# Nanobody variants against a putative Clostridium VETF small subunit

The target was the putative early transcription factor 70 kDa subunit (VETF small subunit) from Clostridium, or possibly one domain of it.

Target sequence: MGKFNSVKRKIYFKIYKRRENTNITKIIKNSMYVKQNINNESVIGYIKFINEIDIPSRNLCKNIIIETYKEIKKNINVKDSIKSDLRILLECKGVSFIY

Starting nanobody: ELQLVESGGGLVQAGGSLTVSCAASGFSLEFFRVGWSRQAPGKERELVAGIKTKNKTEYADTVKGRFTISRDNAKNTLYLQMNSLKPEDTAMYYCAVIQRPYGQRKREYYWGQGTQVTVSG

In silico complex, binder last:
């Protein structure tokens, strides 16, 4: 295994980890933001955010998103159609729900 | 329940035009990345046009400049306007919801039966 190929792989991995960490940070921030004031407009904004990002393959990210969805689901001020849109989007993104 | 109903396919002469439609129910197209794929006999299904939530469009090289994807959020309907049709465009056309599961390649969800487009030369 050549040293040049090993250096290339290390550089690609470092770039990948930096992007992954950026997306983890975005998920935390956007999930906190929507939970501060749950209404139709903020949940639509969260749907648009989730649709546009690559969700890292980490239990932390999955759990933050699932916990955020559960808070949105129980809020009576959000239309059922918007809750359904979010649930369908998360299923398409590979975020599983137990209940 | 989730449904995608494709329609508007038919027989058209080469050089002609045709618009196919996809009516969605059970979810709001506005909030999803969506697109059109086609499958010719004996070939793999290929994504030919896509539209993102901010209305950014993408096209396969084989259809650029000839096909236009659009959507009407009030009607919850996706469109594909096909101009300058060629016999090679003959295929079953499907609309799709396009997403990327956890760290995976894009996944295409097909919840309709498709609409046949046949281009005679």
């Amino acid at each position: 295994m050549g040293k040049f190929n090993s250096v290339k792989r290390k550089i690609y991995f470092k770039i990948y980890k930096r992007r992954e960490n950026t997306n983890i940070t975005k998920i935390i921030k956007n999930s906190m933001y929507v939970k501060q004031n749950i209404n139709n407009e903020s949940v639509i904004g969260y749907i648009k955010f989730i649709n546009e990002i690559d969700i890292p393959s980490r239990n932390l990210c999955k759990n933050i998103i699932i916990e955020t969805y559960k808070e949105i689901k129980k809020n009576i001020n959000v239309k059922d159609s918007i809750k359904s849109d979010l649930r369908i989007l998360l299923e398409c993104k590979g975020v599983s729900f137990i209940y | 329940e989730l449904q995608l109903v494709e329609s508007g396919g038919g027989l058209v002469q080469a050089g002609g035009s045709l618009t196919v439609s996809c009516a969605a129910s059970g979810f709001s197209l506005e909030f999803f990345r969506v697109g059109w794929s086609r499958q010719a006999p004996g070939k793999e299904r290929e994504l030919v046009a896509g539209i993102k939530t901010k209305n950014k469009t993408e096209y396969a090289d084989t259809v650029k400049g000839r096909f236009t994807i659009s959507r009407d959020n009030a009607k919850n309907t996706l469109y594909l306007q096909m101009n300058s049709l060629k016999p090679e465009d003959t295929a079953m056309y499907y609309c799709a919801v396009i997403q990327r599961p956890y760290g995976q390649r894009k996944r295409e969800y097909y919840w309709g039966q498709g609409t046949q487009v046949t281009v005679s030369g």

The target site comprised helical residues within I44–E52, N59–K62 and S84–K93, plus the D54–R58 loop and V95. Numbering ran sequentially along each chain, without an antibody scheme.

All structures and effects on binding were computed, not measured. Each variant was made from the reference, the best design so far, and its mutations were kept only where stated.

## 1. Position 31

F to L at position 31 replaced a CDR1 ring lying against target I44, I47, K48 and D85. This was predicted to give a far better binder than the start, and it became the reference. Leucine lost target I44 but gained a backbone hydrogen bond to target N51. That bond may have helped, though it hardly explained so large a gain.

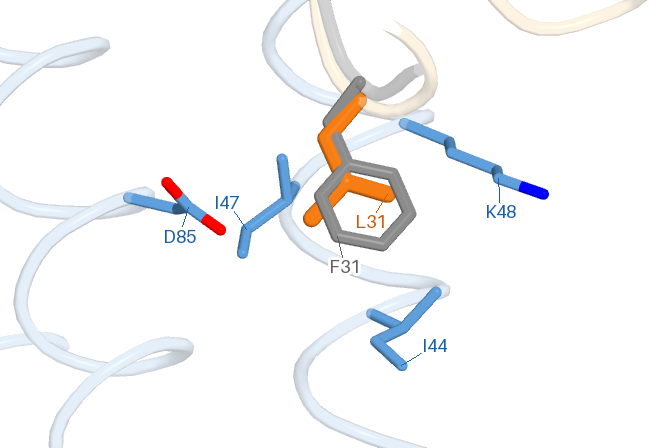
F to L at position 31 beside target I44, I47, K48 and D85, with the old side chain gray, the new orange and the target blue. In every panel, a dashed line is a polar contact in that particular model; some don't hold up in repeat predictions, and the text doesn't count them.

## 2. Positions 28 and 31

S to T at position 28 changed a hydrogen-bonding partner of target D85, while L to Y at position 31 changed the packing against target I47, K48 and D85. With both installed, the modelled binder proved superior and became the reference. Threonine kept serine's bonds, tyrosine reached target I44, and binder E30 gained a salt bridge with target K48. Fuller CDR1 contact probably helped, but neither mutation was isolated.

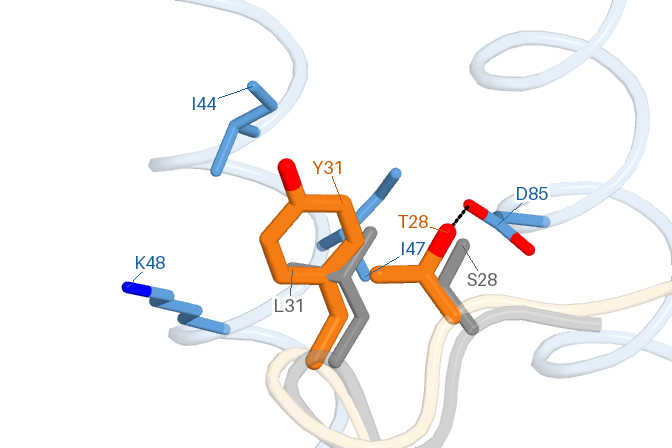
S to T at position 28 and L to Y at 31, with target I44, I47, K48 and D85.

## 3. Positions 28, 32, 102 and 109

CDR1 received T to I at position 28 and F to L at 32, facing target D85, I88 and L89. CDR3 received Y to R at 102, along target I55–R58, and Y to W at 109, on target C92. Predicted binding was severely impaired. The pose changed, with binder I28 moving to target N51 and binder R102 finding no lasting partner, suggesting that both loops had lost their anchors.

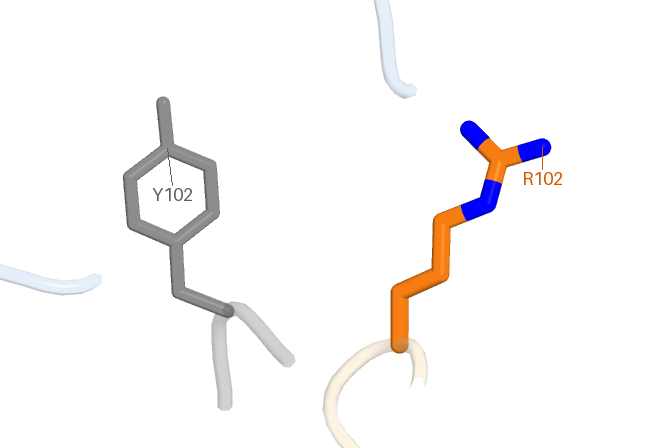
Y to R at position 102, with the old binder overlaid on the new pose.

## 4. Positions 28 and 53

T to S at position 28, bonded to target D85, accompanied T to R at position 53, a CDR2 contact with target K48, N51 and E52. The variant was computed to bind less strongly than the reference. Serine kept its bonds. Arginine formed a salt bridge with target D54, while binder R100 and E30 lost their bridges, so the two arginines may have competed for one carboxylate.

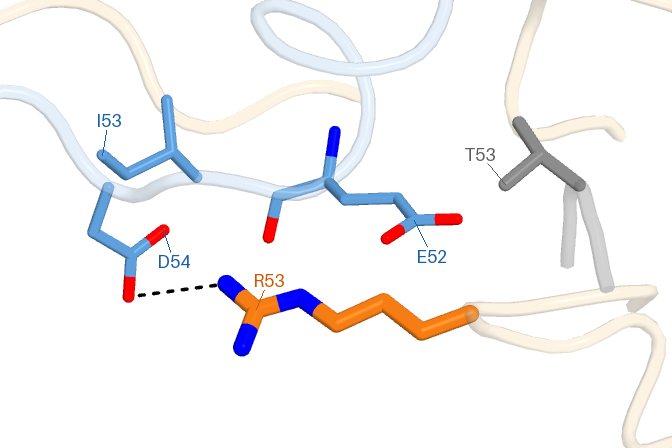
T to R at position 53, overlaid on the new pose near target E52, I53 and D54.

## 5. Positions 28, 32, 99 and 100

T to K at position 28 and F to L at 32 altered contacts around target D85. Q to Y at 99 and R to H at 100 replaced CDR3 partners of target N51, K93 and D54. Predicted binding strength fell far below the reference. No reliable pose emerged, leaving the cause uncertain.

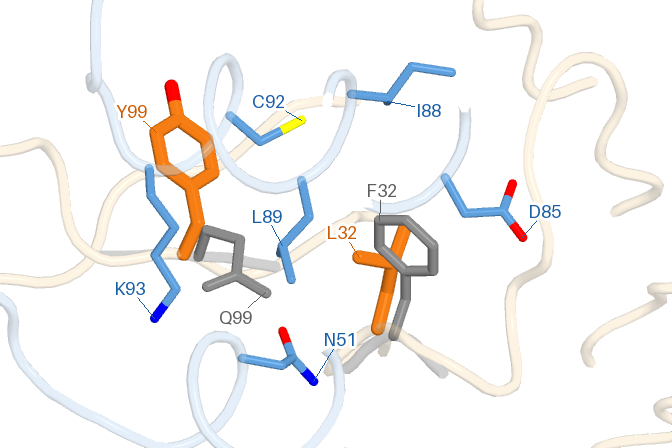
Q to Y at position 99 and F to L at 32, near target N51, D85, L89 and K93.

## 6. Positions 55 and 56

N to G at position 55 and K to R at 56 affected CDR2 residues with no persistent target contact. They were predicted to leave binding essentially unchanged. Neither replacement engaged the target, which probably explained the tolerance.

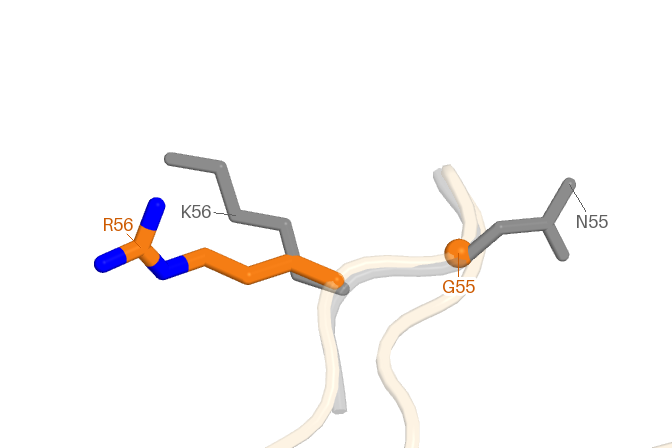
N to G at position 55 and K to R at 56.

## 7. Positions 31, 33, 99 and 102

Y to W at position 31, R to H at 33 and Q to I at 99 changed residues bonded to target N51, while Y to D at 102 removed the ring along the target loop. The modelled binder proved greatly inferior. Tryptophan lost target I47, isoleucine could not make glutamine's hydrogen bonds, and histidine and aspartate only grazed the surface. Salt bridges to target K48 and D54 also disappeared, suggesting cumulative damage.

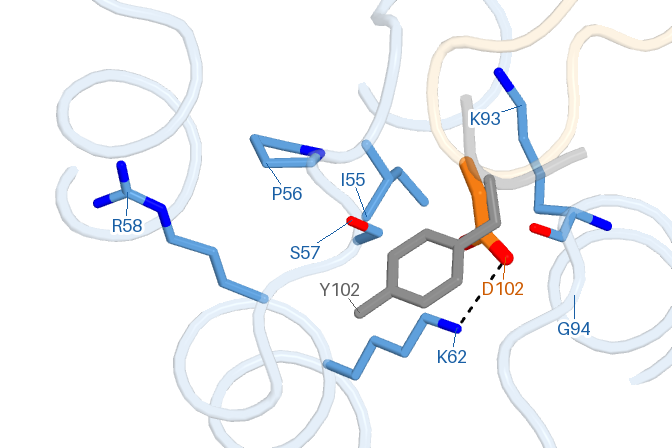
Y to D at position 102, beside target I55–R58, K62 and K93.

## 8. Positions 31 and 54

Y to F at position 31 removed the hydroxyl from the ring near target I44 and D85, and K to G at 54 removed a side chain that brushed target E52. The variant was impaired in predicted binding. Phenylalanine kept tyrosine's contacts and glycine lost only a marginal one, so the contacts did not explain the decline.

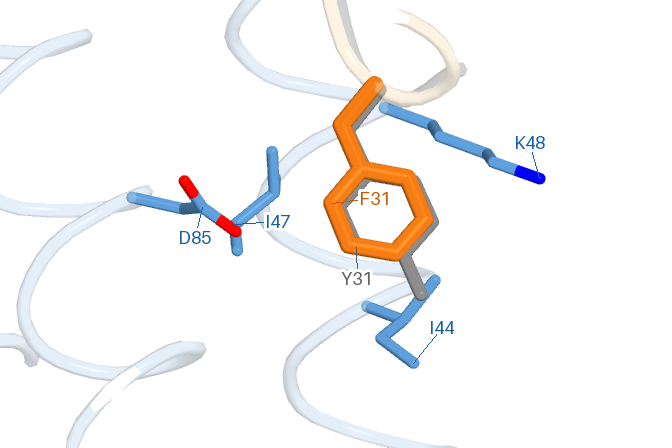
Y to F at position 31, with target I44, I47, K48 and D85.

## 9. Positions 31, 53, 100 and 102

Y to N at position 31 and T to Y at 53 changed contacts along target I44–E52. R to Y at 100 and Y to D at 102 changed those along target D54–R58. The variant was expected to bind less strongly. Asparagine bonded to target D85 but lost the ring's packing, binder Y53 touched target E52 without hydrogen bonds, and both CDR3 replacements made only glancing contact. Any of these losses could have contributed.

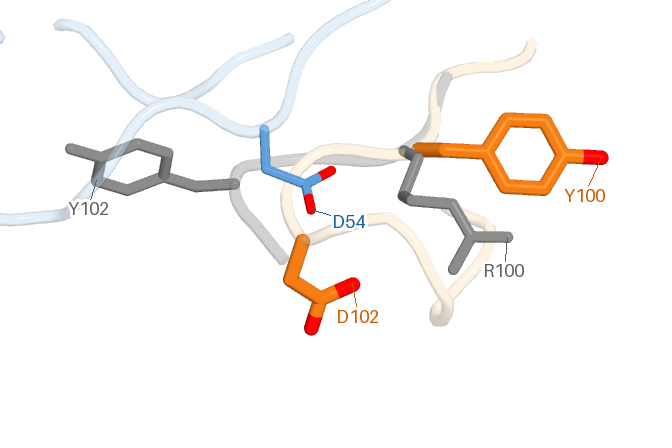
Y to D at position 102 and R to Y at 100, overlaid on the new pose near target D54.

## 10. Positions 26 and 109

G to L at position 26 enlarged a CDR1 residue skirting target S84 and I88, and Y to S at 109 shortened one bonded to and resting on target C92. Computed binding strength seemed lower than for the reference. Leucine stayed peripheral, serine disengaged, and binder L2 lost target I88. These losses perhaps outweighed a new contact between binder Y110 and target C92.

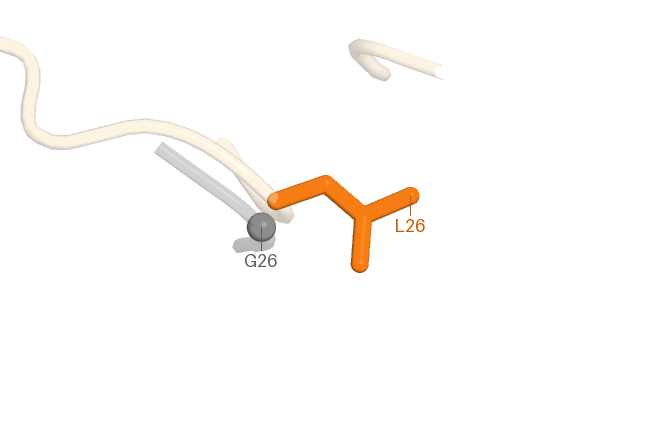
G to L at position 26.

## 11. Positions 26, 55, 58 and 107

G to F at position 26, near target S84 and I88, came with three mutations at residues lacking stable contacts: N to G at 55 and E to Y at 58 in CDR2, and R to D at 107 in CDR3. Together they were predicted to make a better binder, which became the reference.

Only phenylalanine even brushed the target. However, binder E1 gained a salt bridge with target R87, and binder R100 a backbone bond to target K93. Binder R33 shifted from target N51 to E52, and binder Y109 left target C92. The benefit was probably indirect and could not be assigned to one mutation.

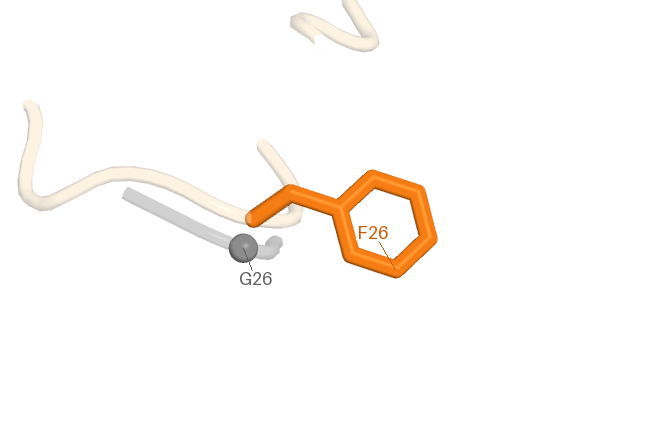
G to F at position 26.

## 12. Positions 28, 33, 100 and 102

T to N at position 28, R to Y at 33, R to L at 100 and Y to P at 102 replaced partners of target D85, E52, D54 and K93, respectively. The modelled binder proved far inferior and had no dependable pose. Leucine's lack of charge and proline's lack of a backbone NH were plausible liabilities.

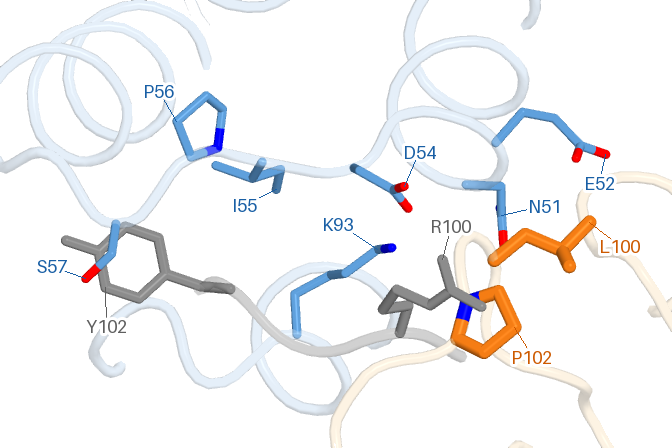
Y to P at position 102 and R to L at 100, overlaid on the earlier pose near target D54–S57 and K93.

## 13. Position 101

P to K at position 101 changed a CDR3 residue in light contact with target C92 and K93. Predicted binding was about the same, and proline stayed. Lysine bonded to the backbone of target C92 and leaned on K93, gains perhaps offset by losing proline's rigidity.

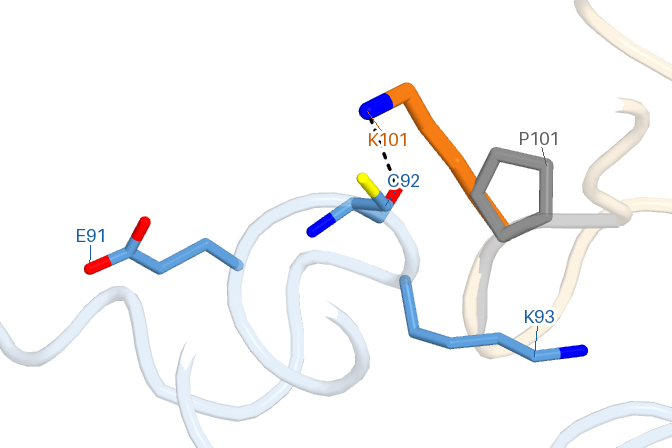
P to K at position 101, with target E91, C92 and K93.

## 14. Positions 32 and 102

F to V at position 32 removed a ring against target D85, I88 and L89, and Y to T at 102 removed one against target I55, S57, R58 and K62. The variant was computed to bind much less strongly. It could not be placed reliably; the short, branched side chains may have left both surfaces unfilled.

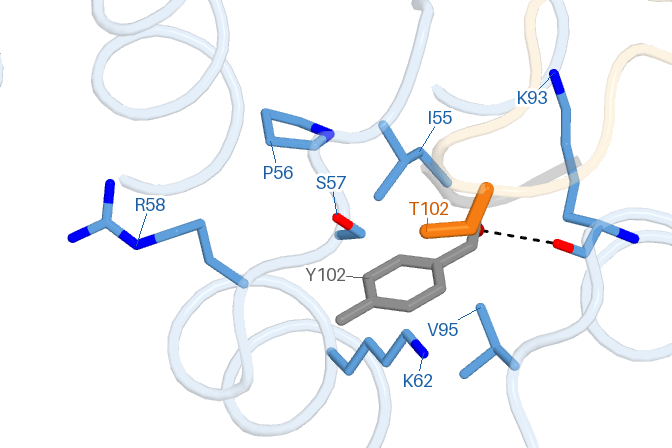
Y to T at position 102, beside target I55–R58, K62 and K93.

## 15. Positions 32, 53, 99 and 101

F to Y at position 32, on target I88 and L89, joined T to S at 53, on target E52, and both Q to T at 99 and P to L at 101, near target C92 and K93. Predicted binding strength was far lower. Tyrosine left target I88, serine lost the backbone bond to target E52, and threonine missed target N51. The bridge to target R87 also vanished. Leucine's contact with target K93 apparently could not compensate.

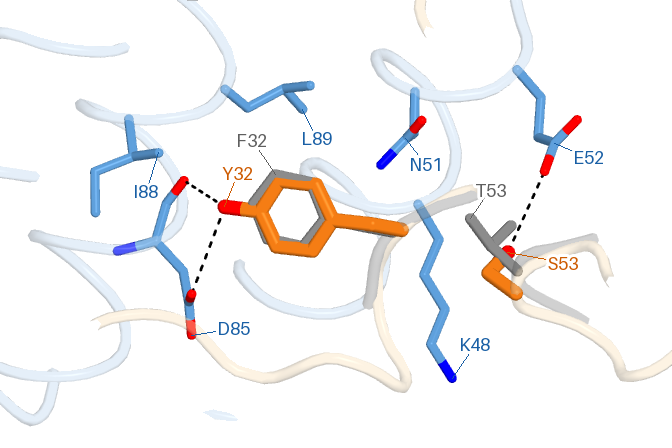
F to Y at position 32 and T to S at 53, near target N51, E52, D85 and I88.

## 16. Positions 26, 28, 103 and 110

F to L at position 26 and T to Q at 28 changed residues near target I88 and D85. G to A at 103 and Y to F at 110 changed CDR3 residues bonded to the target backbone at I55 and C92. The prediction was a far poorer binder with no trustworthy pose. Losing glycine's flexibility or either hydroxyl may have mattered.

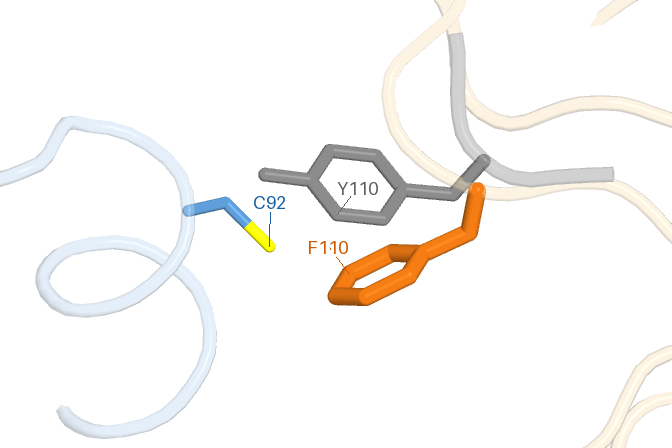
Y to F at position 110, overlaid on the earlier pose beside target C92.

## 17. Position 32

F to Y at position 32 alone added a hydroxyl to the ring against target D85, I88 and L89. The modelled binder proved inferior. Tyrosine bonded to the backbone of target D85 and touched N51 and L89 but lost I88, suggesting that nonpolar packing was worth more here than another hydrogen bond.

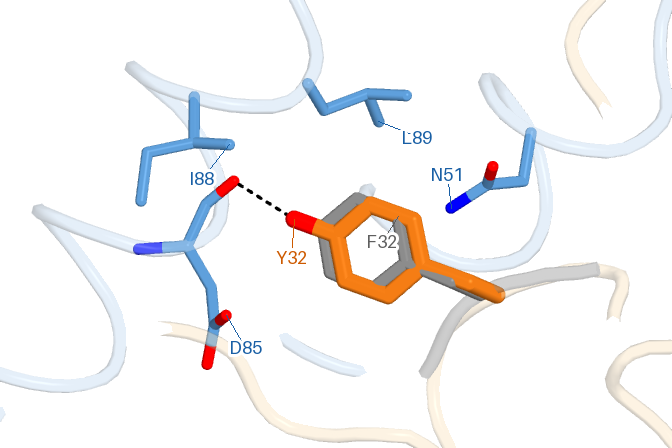
F to Y at position 32, with target N51, D85, I88 and L89.

## 18. Positions 28, 100, 101 and 102

T to N at position 28 changed a partner of target D85. R to F at 100, P to L at 101 and Y to L at 102 changed the stretch facing the target loop and K93. Predicted binding was greatly impaired, and the pose was uncertain. The now hydrophobic stretch probably suited this charged surface poorly.

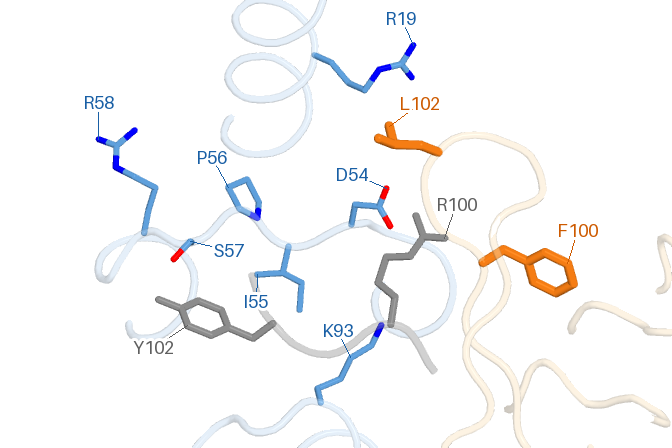
Y to L at position 102 and R to F at 100, overlaid on the earlier pose near target D54–R58 and K93.

## Overall design and target preferences

Variant 11 ranked best, with predicted binding far above the start. It differed from the start in carrying F26, T28, Y31, G55, Y58 and D107.

Final sequence: ELQLVESGGGLVQAGGSLTVSCAASFFTLEYFRVGWSRQAPGKERELVAGIKTKGKTYYADTVKGRFTISRDNAKNTLYLQMNSLKPEDTAMYYCAVIQRPYGQRKDEYYWGQGTQVTVSG

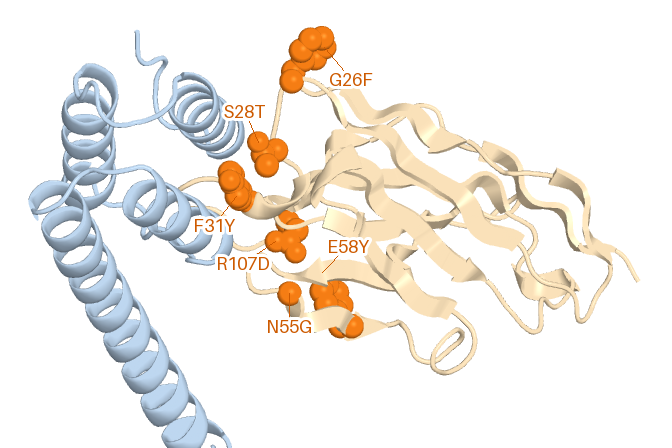
The final complex, with the target pale blue, the binder pale orange and side chains differing from the start as orange spheres.

On the target helices, the predictions favored a small hydroxyl residue at binder position 28 for target D85, tyrosine at 31 against target I44 and K48, and phenylalanine at 32 on target I88 and L89. Leucine also outranked phenylalanine at 31. Binder T53 bonded to target E52, while binder E1 and E30 paired with target R87 and K48.

In CDR3, they favored glutamine at 99 bridging target N51 and K93, arginine at 100 for target D54, and tyrosine at 102 along the target loop. Binder G103 and Y110 bonded to the target backbone. Most of these preferences were inferred from combined mutations.

Binder positions 55, 56 and 101 tolerated the changes tried. The predictions argued against a hydroxyl on the ring at 32 and disfavored combinations with a larger residue at 28, arginine or tyrosine at 53, loss of the amide at 99 or the charge at 100, or loss of the ring at 32 or 102.